The starting design is a 69-residue minibinder with three helices, set against an HxlR family transcriptional regulator from Streptomyces. Its second helix makes most of the contacts, helped by the following loop and the start of the third helix. All structures and binding changes described here are computer predictions, with nothing measured.

Target sequence: MHLSKTNPYSAACPGRPLIDLIGAKWTILVVGCLTRGPQRFGELAAELEGVTPKALTQTLRQLERNGLVLRTVHPVIPPHVEYELTPLGRTLLGPVEALLGWTDANIELCSAAQRAYDADV

Starting binder: SEREREKERIVREALRRLREAVKRAKTDEEVEDAMVDFMFFIVDEINDISDEEFERAIRRAKEVVREYR

The predicted pose of the binder on its target:
């Protein structure tokens, strides 16, 4: 099967599930947290305020399934598990930083628009 | 319902796996890793699990951990 990458607006596009994954809030934030290197599940959960254990588990599993995150069981005593970006996963850092930068640059404009919208009620 | 019985079977299996891992665990980190493995098993096997169902499963898992403290 040859994947088409020219029509992301079709529900049948084979790339749509990947677009859904990488556009999700927790994907963006998990990738951002992993810029600093390997993290344990509990460290990610503590840093990502508001993430539920279910959301974090699902996000990490999806990232792992797509080759973006590596789950490593360290062969030390006691053994422990860490998550880190793969080389492929690191290619998301540019896009993720661009999106986060956009929000930082535009939050005041968006907040003003929201206040104007809500005041019309 | 049939779906709810299937989910319960999966949770019971996850709890059995957790119990075995906790029995072998020698450190708090090993227990934490066992809990994380439990969570991954659940989301892998119950892809439509709700937040409430997941939280209930977690509470049951914490009881298992408490048995071996």
């Amino acid at each position: 099967m040859h994947l088409s990458k020219t029509n992301p607006y079709s529900a049948a596009c084979p790339g749509r599930p990947l677009i859904d994954l990488i556009g999700a809030k927790w994907t963006i934030l998990v990738v951002g947290c992993l810029t600093r290197g390997p993290q344990r599940f509990g460290e990610l959960a503590a840093e990502l305020e508001g993430v539920t254990p279910k959301a974090l588990t699902q996000t990490l599993r999806q990232l792992e399934r797509n080759g973006l995150v590596l789950r490593t069981v360290h062969p030390v005593i006691p053994p422990h598990v860490e998550y880190e970006l793969t080389p492929l996963g690191r290619t998301l850092l540019g896009p993720v930083e661009a999106l986060l930068g956009w929000t930082d640059a535009n939050i005041e404009l968006c907040s003003a628009a929201q206040r104007a919208y809500d005041a019309d009620v | 319902s049939e779906r709810e019985r299937e989910k319960e079977r999966i949770v019971r299996e996850a709890l059995r796996r957790l119990r075995e891992a906790v029995k072998r665990a020698k450190t708090d980190e090993e227990v934490e890793d066992a809990m994380v493995d439990f969570m991954f098993f659940i989301v892998d096997e119950i892809n439509d699990i709700s937040d409430e169902e997941f939280e209930r499963a977690i509470r049951r898992a914490k009881e298992v951990v408490r048995e071996y403290r």

Along helix 2, the binder's Val36, Met39, Phe40 and Val43 cover a surface around the target's Phe41 and Thr57, and its Phe54 rests on the target's Pro53 and Lys54. Acidic side chains surround this patch: the binder's Glu32 and Asp33 pair with the target's Arg40, Asp37 with Arg71, Asp44 with Arg61, and Asp51 with Lys54. Every replacement is made in the binder, on the current lead, which at first is this design.

The first variant combines Phe40 to Val with Phe54 to Tyr, and it ranks far worse. No reliable bound arrangement emerges. Phe40 normally reaches the target's Thr57, Leu60, Arg61 and Tyr83, a span valine is probably too short to fill, while tyrosine adds a hydroxyl near the target's Pro53 and Lys54. Either replacement could be responsible.

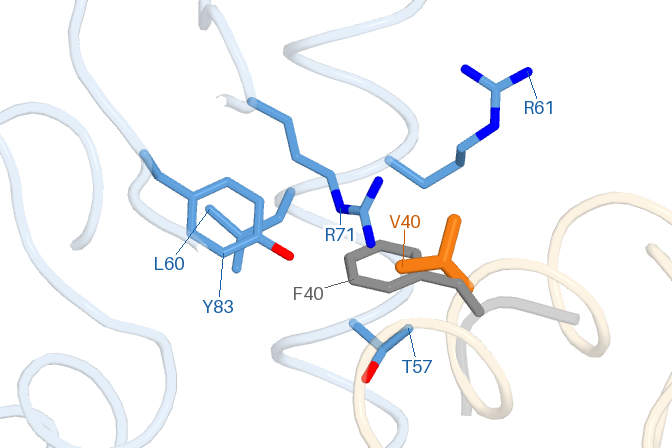
Phe40 to Val beside the target's Thr57, Leu60, Arg61 and Tyr83, with the old side chain gray, the new one orange and target residues blue. These views use one predicted model apiece and draw its polar contacts as dashes; a bond that most other predictions lack is treated as absent in the text.

Val36 to Asn together with Val43 to Gln is expected to hurt badly, and the binder's placement becomes uncertain. In the lead, Val36 touches the target's Phe41, and Val43 its Thr57 and Gln58. Amides are costly to bury without hydrogen-bond partners, which may be the trouble at one or both sites.

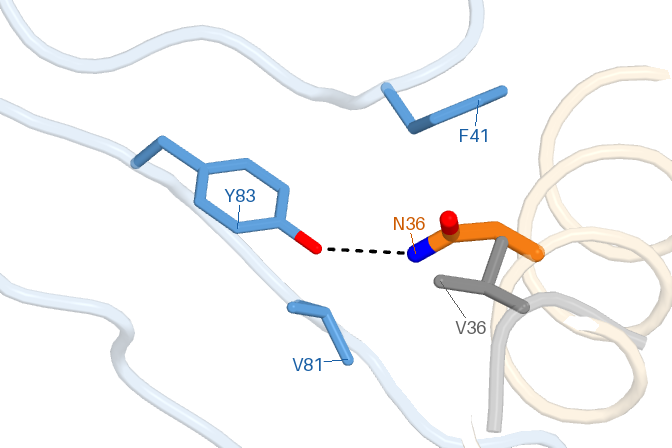
Val36 to Asn near the target's Phe41, Val81 and Tyr83.

Ser50 to Thr leaves the ranking about where it was. Both side chains only graze the target's Lys54 from the loop, so the added methyl has little to act on. The lead keeps serine.

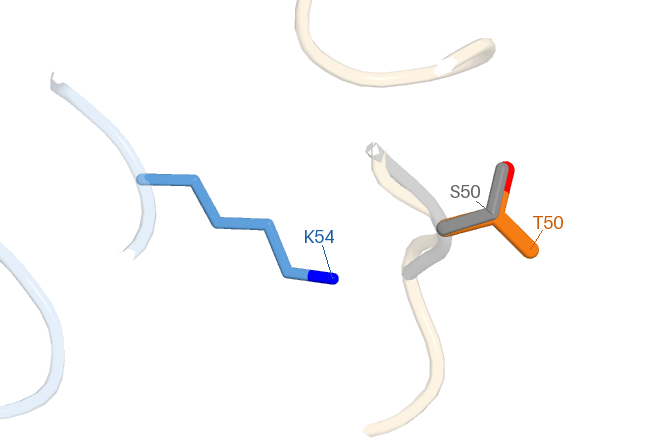
Ser50 to Thr next to the target's Lys54.

Thr27 to Ser outperforms the lead in silico. Threonine only brushes the target's Pro78, whereas the smaller serine sits against it. Two hydrogen bonds also appear, from the backbone of the binder's Glu29 to the target's Arg40 and from the binder's Asp33 to the target's Val81 backbone. The binder's Asp44 stops packing against the target's Arg61 but keeps the salt bridge. Removing a methyl plausibly lets this end of the helix settle closer. This variant becomes the current lead.

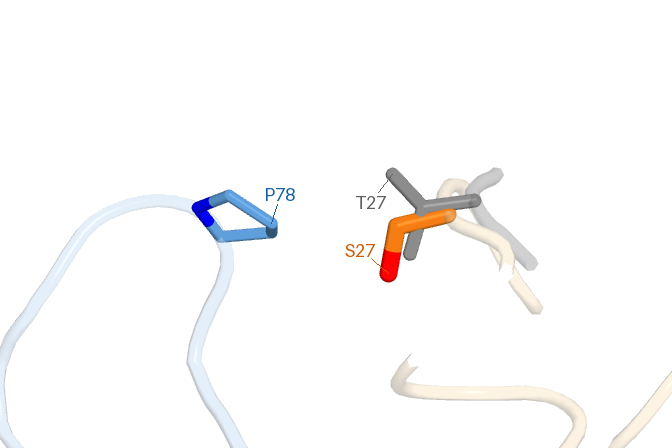
Thr27 to Ser beside the target's Pro78.

With Met39 to Thr and Asp51 to Tyr, the design is expected to be a much weaker binder. It has no convincing docked position. Threonine lacks the reach that lets methionine lie across the target's Phe41 and Thr57, and tyrosine lacks the charge that pairs with the target's Lys54. Their separate costs are unknown.

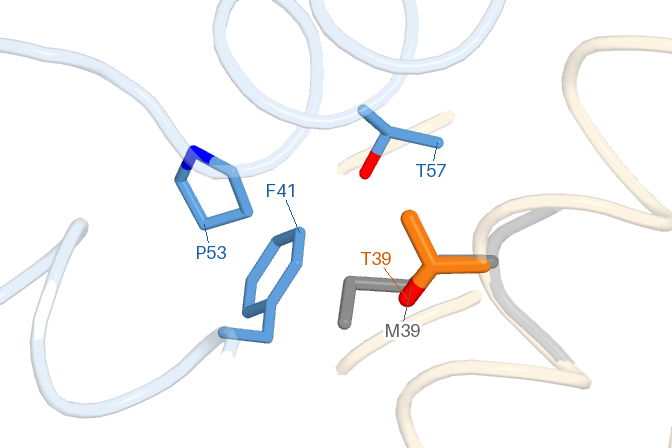
Met39 to Thr, overlaid on the earlier design's pose, with the target's Phe41, Pro53 and Thr57.

Ile49 to Val makes no real difference in silico. Either residue leans on the target's Lys54 and hydrogen-bonds to it through the binder's main chain, so isoleucine's extra carbon seems dispensable. Ile49 stays.

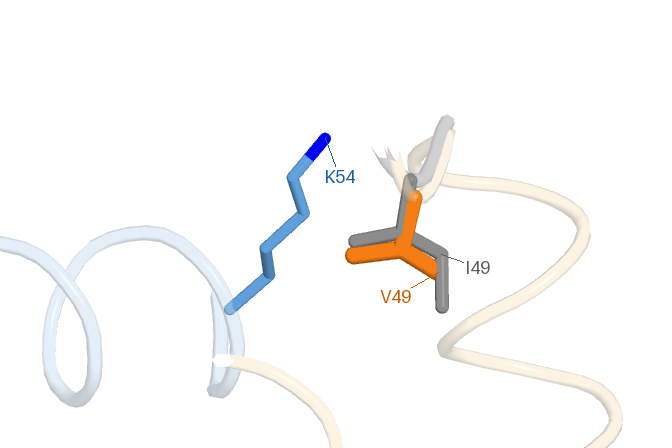
Ile49 to Val alongside the target's Lys54.

Pairing Asp33 to Leu with Asp51 to Phe ranks much worse, and the complex can no longer be modelled with confidence. Besides its salt bridge to the target's Arg40, Asp33 contacts the target's His80 and Val81 and bonds to the latter's backbone. Leucine can make neither polar interaction, and Phe51 cannot form a salt bridge with the target's Lys54. Losing anchors at both ends of the interface is a likely cause.

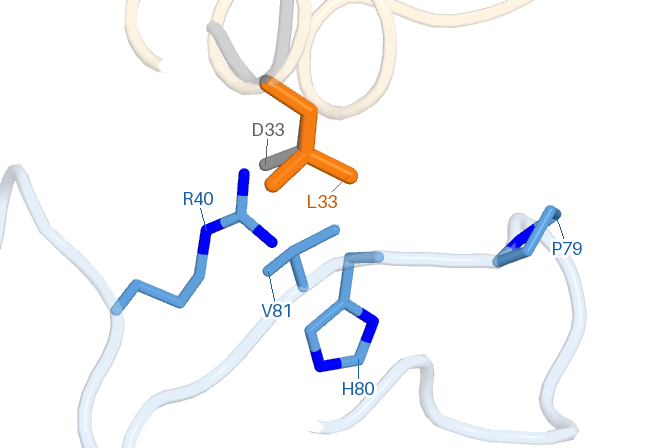
Asp33 to Leu, overlaid on the earlier design's pose, with the target's Arg40, His80 and Val81.

A variant carrying Met39 to His and Ile49 to His underperforms heavily in silico. Its position on the target is unresolved. Polar rings replace greasy side chains that lay against the target's Phe41 and Thr57 and against its Lys54, respectively. Histidine may suit these surfaces poorly, though the pair cannot show which site objects.

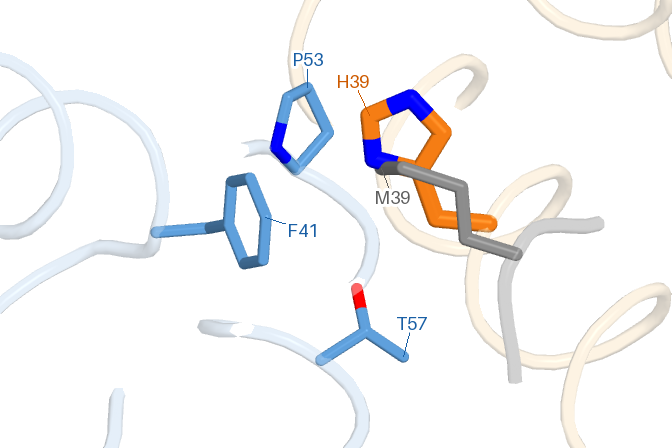
Met39 to His among the target's Phe41, Pro53 and Thr57.

Glu32 to Leu plus Asp44 to Thr is also expected to hurt a great deal, leaving no trustworthy pose. The original carboxylates pair with the target's Arg40 and Arg61, respectively. Neutral side chains cannot balance those charges, which suggests that at least one of the salt bridges matters.

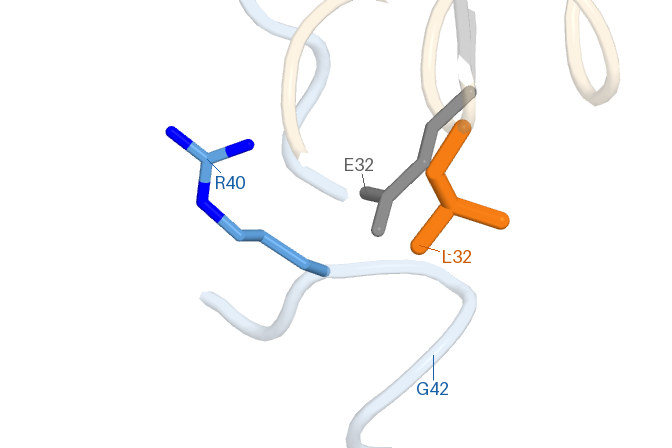
Glu32 to Leu near the target's Arg40 and Gly42.

On its own, Met39 to Asn ranks far worse. Asparagine still touches the target's Thr57 but loses its Phe41, and the hydrogen bond from the binder's Asp33 to the target's Val81 backbone disappears. This points to a need for nonpolar bulk at position 39, consistent with the threonine and histidine variants.

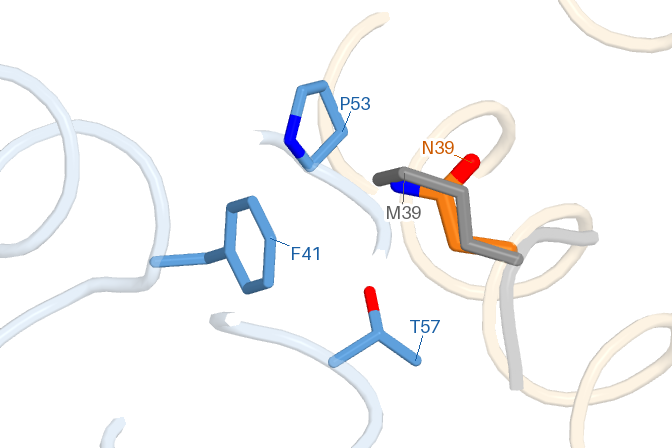
Met39 to Asn facing the target's Phe41, Pro53 and Thr57.

Ile49 to Lys with Asp51 to Val gives what is expected to be a far weaker binder. The prediction offers no dependable binding mode. Both original residues engage the target's Lys54, and the replacements add a positive charge beside it while removing its acidic partner. Repulsion is a reasonable explanation.

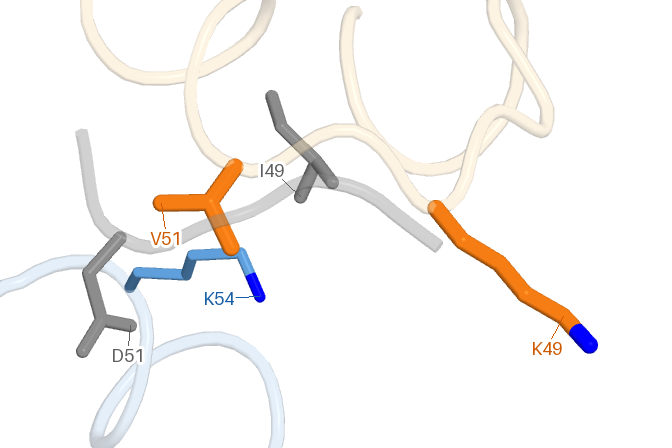
Ile49 to Lys and Asp51 to Val around the target's Lys54.

Asp33 to Glu ranks about level with the lead. The longer acid retains the contacts with the target's His80 and Val81, including the backbone hydrogen bond, but loses the salt bridge to its Arg40. The binder's Ser27 and Glu29 let go of the target's Pro78 and Arg40, while its Phe40 picks up the target's Phe41. These shifts apparently even out, and Asp33 is retained.

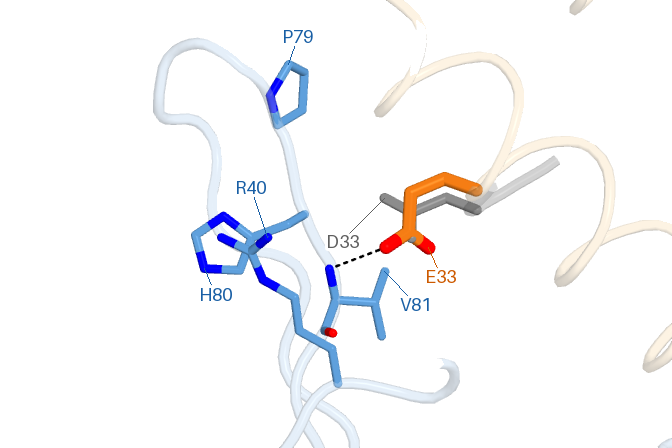
Asp33 to Glu with the target's Arg40, His80 and Val81.

For Asp37 to Leu, the result is a much worse ranking. Leucine trades the salt bridge with the target's Arg71 for contact with its Pro79 and Val81. The binder's Arg24, Ala25 and Glu30 gain contacts around the target's Ile77 and Pro78, but its Ser27 leaves that proline and its Asp33 loses both packing and hydrogen bonding with the target's Val81. The new packing seems a poor substitute for well-placed polar interactions.

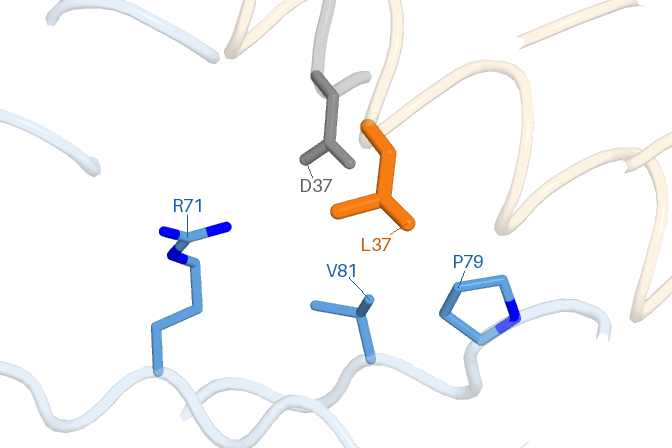
Asp37 to Leu near the target's Arg71, Pro79 and Val81.

Phe40 to Lys combined with Phe54 to Trp underperforms by a wide margin in silico, with no settled placement. Lysine brings a positive charge to where a ring lay against the target's Leu60, Tyr83 and Arg61. Tryptophan may also crowd the target's Pro53 and Lys54, so neither replacement can take the blame alone.

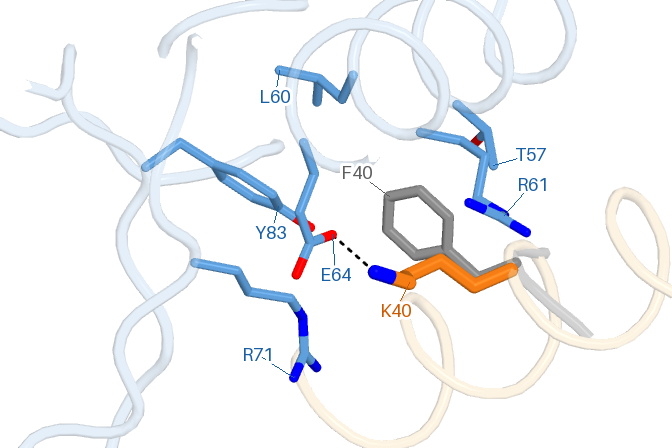
Phe40 to Lys among the target's Thr57, Leu60, Arg61 and Tyr83.

Val43 to Thr is expected to hurt. Contact with the target's Thr57 survives, but that with its Gln58 is lost. Threonine is nearly valine's shape with a hydroxyl in place of a methyl, so the site probably prefers a nonpolar side chain.

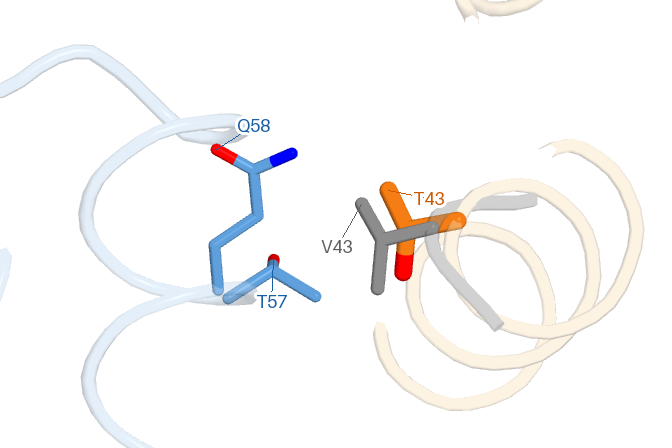
Val43 to Thr beside the target's Thr57 and Gln58.

Asp51 to Trp ranks worse. The binder adopts a different pose, in which tryptophan gives up the salt bridge to the target's Lys54, lies against the target's Phe41, Ala45, Val51, Thr52 and Pro53, and hydrogen-bonds to the target's Val51 backbone. A well-surrounded side chain apparently does not make up for leaving the original arrangement.

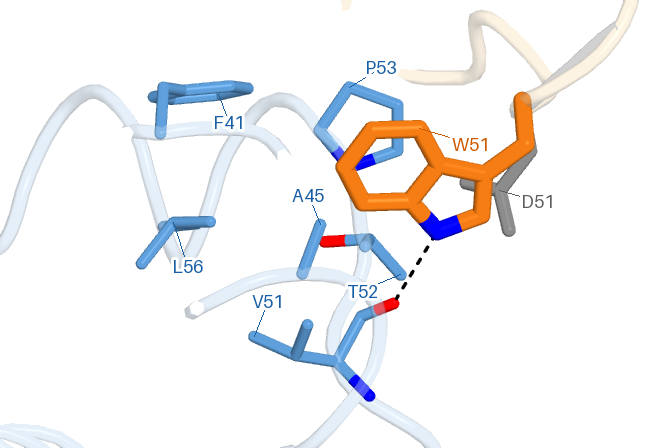
Asp51 to Trp, with the earlier binder overlaid on the variant's pose, near the target's Phe41, Ala45, Val51, Thr52 and Pro53.

Glu4 to Ala with Glu29 to Gly underperforms in silico. Position 4 has no stable target contact either way. Gly29 keeps the backbone hydrogen bond to the target's Arg40 but lacks glutamate's packing against that arginine and the target's His80. This loss, or glycine's tendency to loosen a helix, may explain the result, although an indirect effect of Ala4 remains possible.

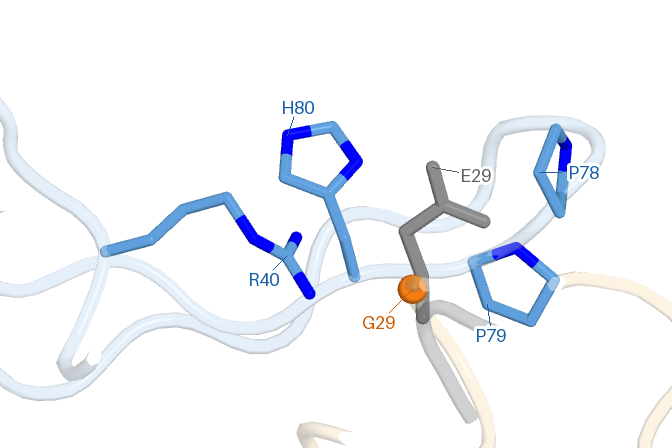
Glu29 to Gly near the target's Arg40 and His80.

Met39 to Phe together with Ser50 to Thr is expected to make a stronger binder. Phenylalanine keeps methionine's contacts with the target's Phe41 and Thr57 and extends to its Pro53, which the binder's Ile58 now touches too. Thr50 still only skims the target's Lys54 and was neutral by itself in the starting design, so the broad, nonpolar ring is the likelier source of the gain. Both replacements enter the lead.

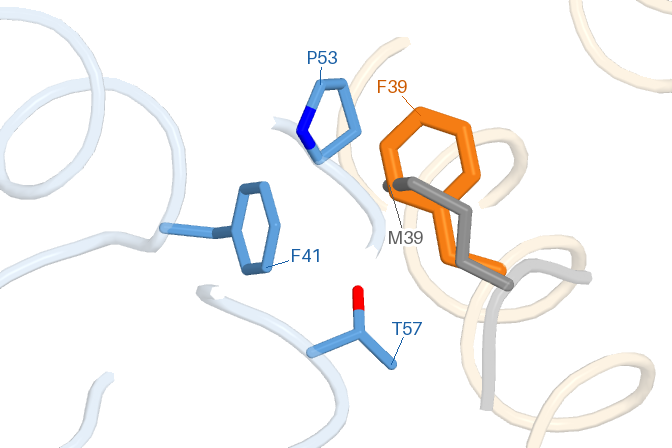
Met39 to Phe with the target's Phe41, Pro53 and Thr57.

That variant is the best overall, carrying Thr27 to Ser, Met39 to Phe and Ser50 to Thr. It ranks far better than the starting design, and its interface is predicted with confidence.

Final binder: SEREREKERIVREALRRLREAVKRAKSDEEVEDAMVDFFFFIVDEINDITDEEFERAIRRAKEVVREYR

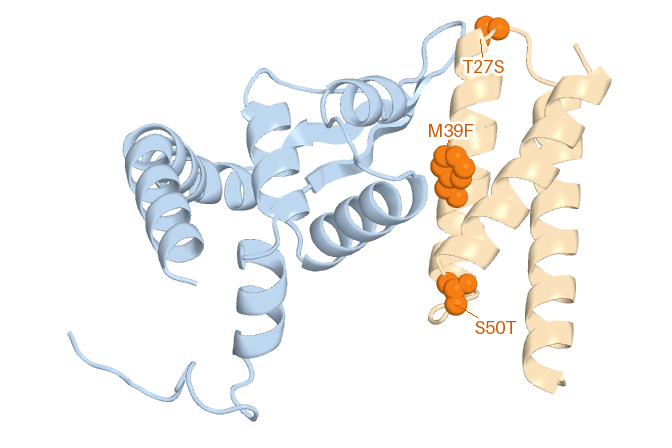
The whole final complex, with the target pale blue, the binder pale orange and side chains that differ from the start as orange spheres.

For this target, the predictions favor a nonpolar center bordered by acids. Binder position 39 does best with phenylalanine spanning the target's Phe41, Pro53 and Thr57, and position 43 prefers valine to threonine. The binder's Val36, Phe40 and Phe54 complete the patch and look worth keeping, though they were only changed in pairs. At the border, the clearest cases are Asp37 facing the target's Arg71 and Asp51 facing its Lys54, with weaker support for acids at 32 and 44. Position 33 accepts either aspartate or glutamate to bond with the target's Val81 backbone.

A small serine suits binder position 27, position 49 takes isoleucine or valine, and position 50 takes serine or threonine. The predictions argue against polar side chains in the central patch, added positive charge near the target's basic residues, and exchanging salt bridges for hydrophobic bulk.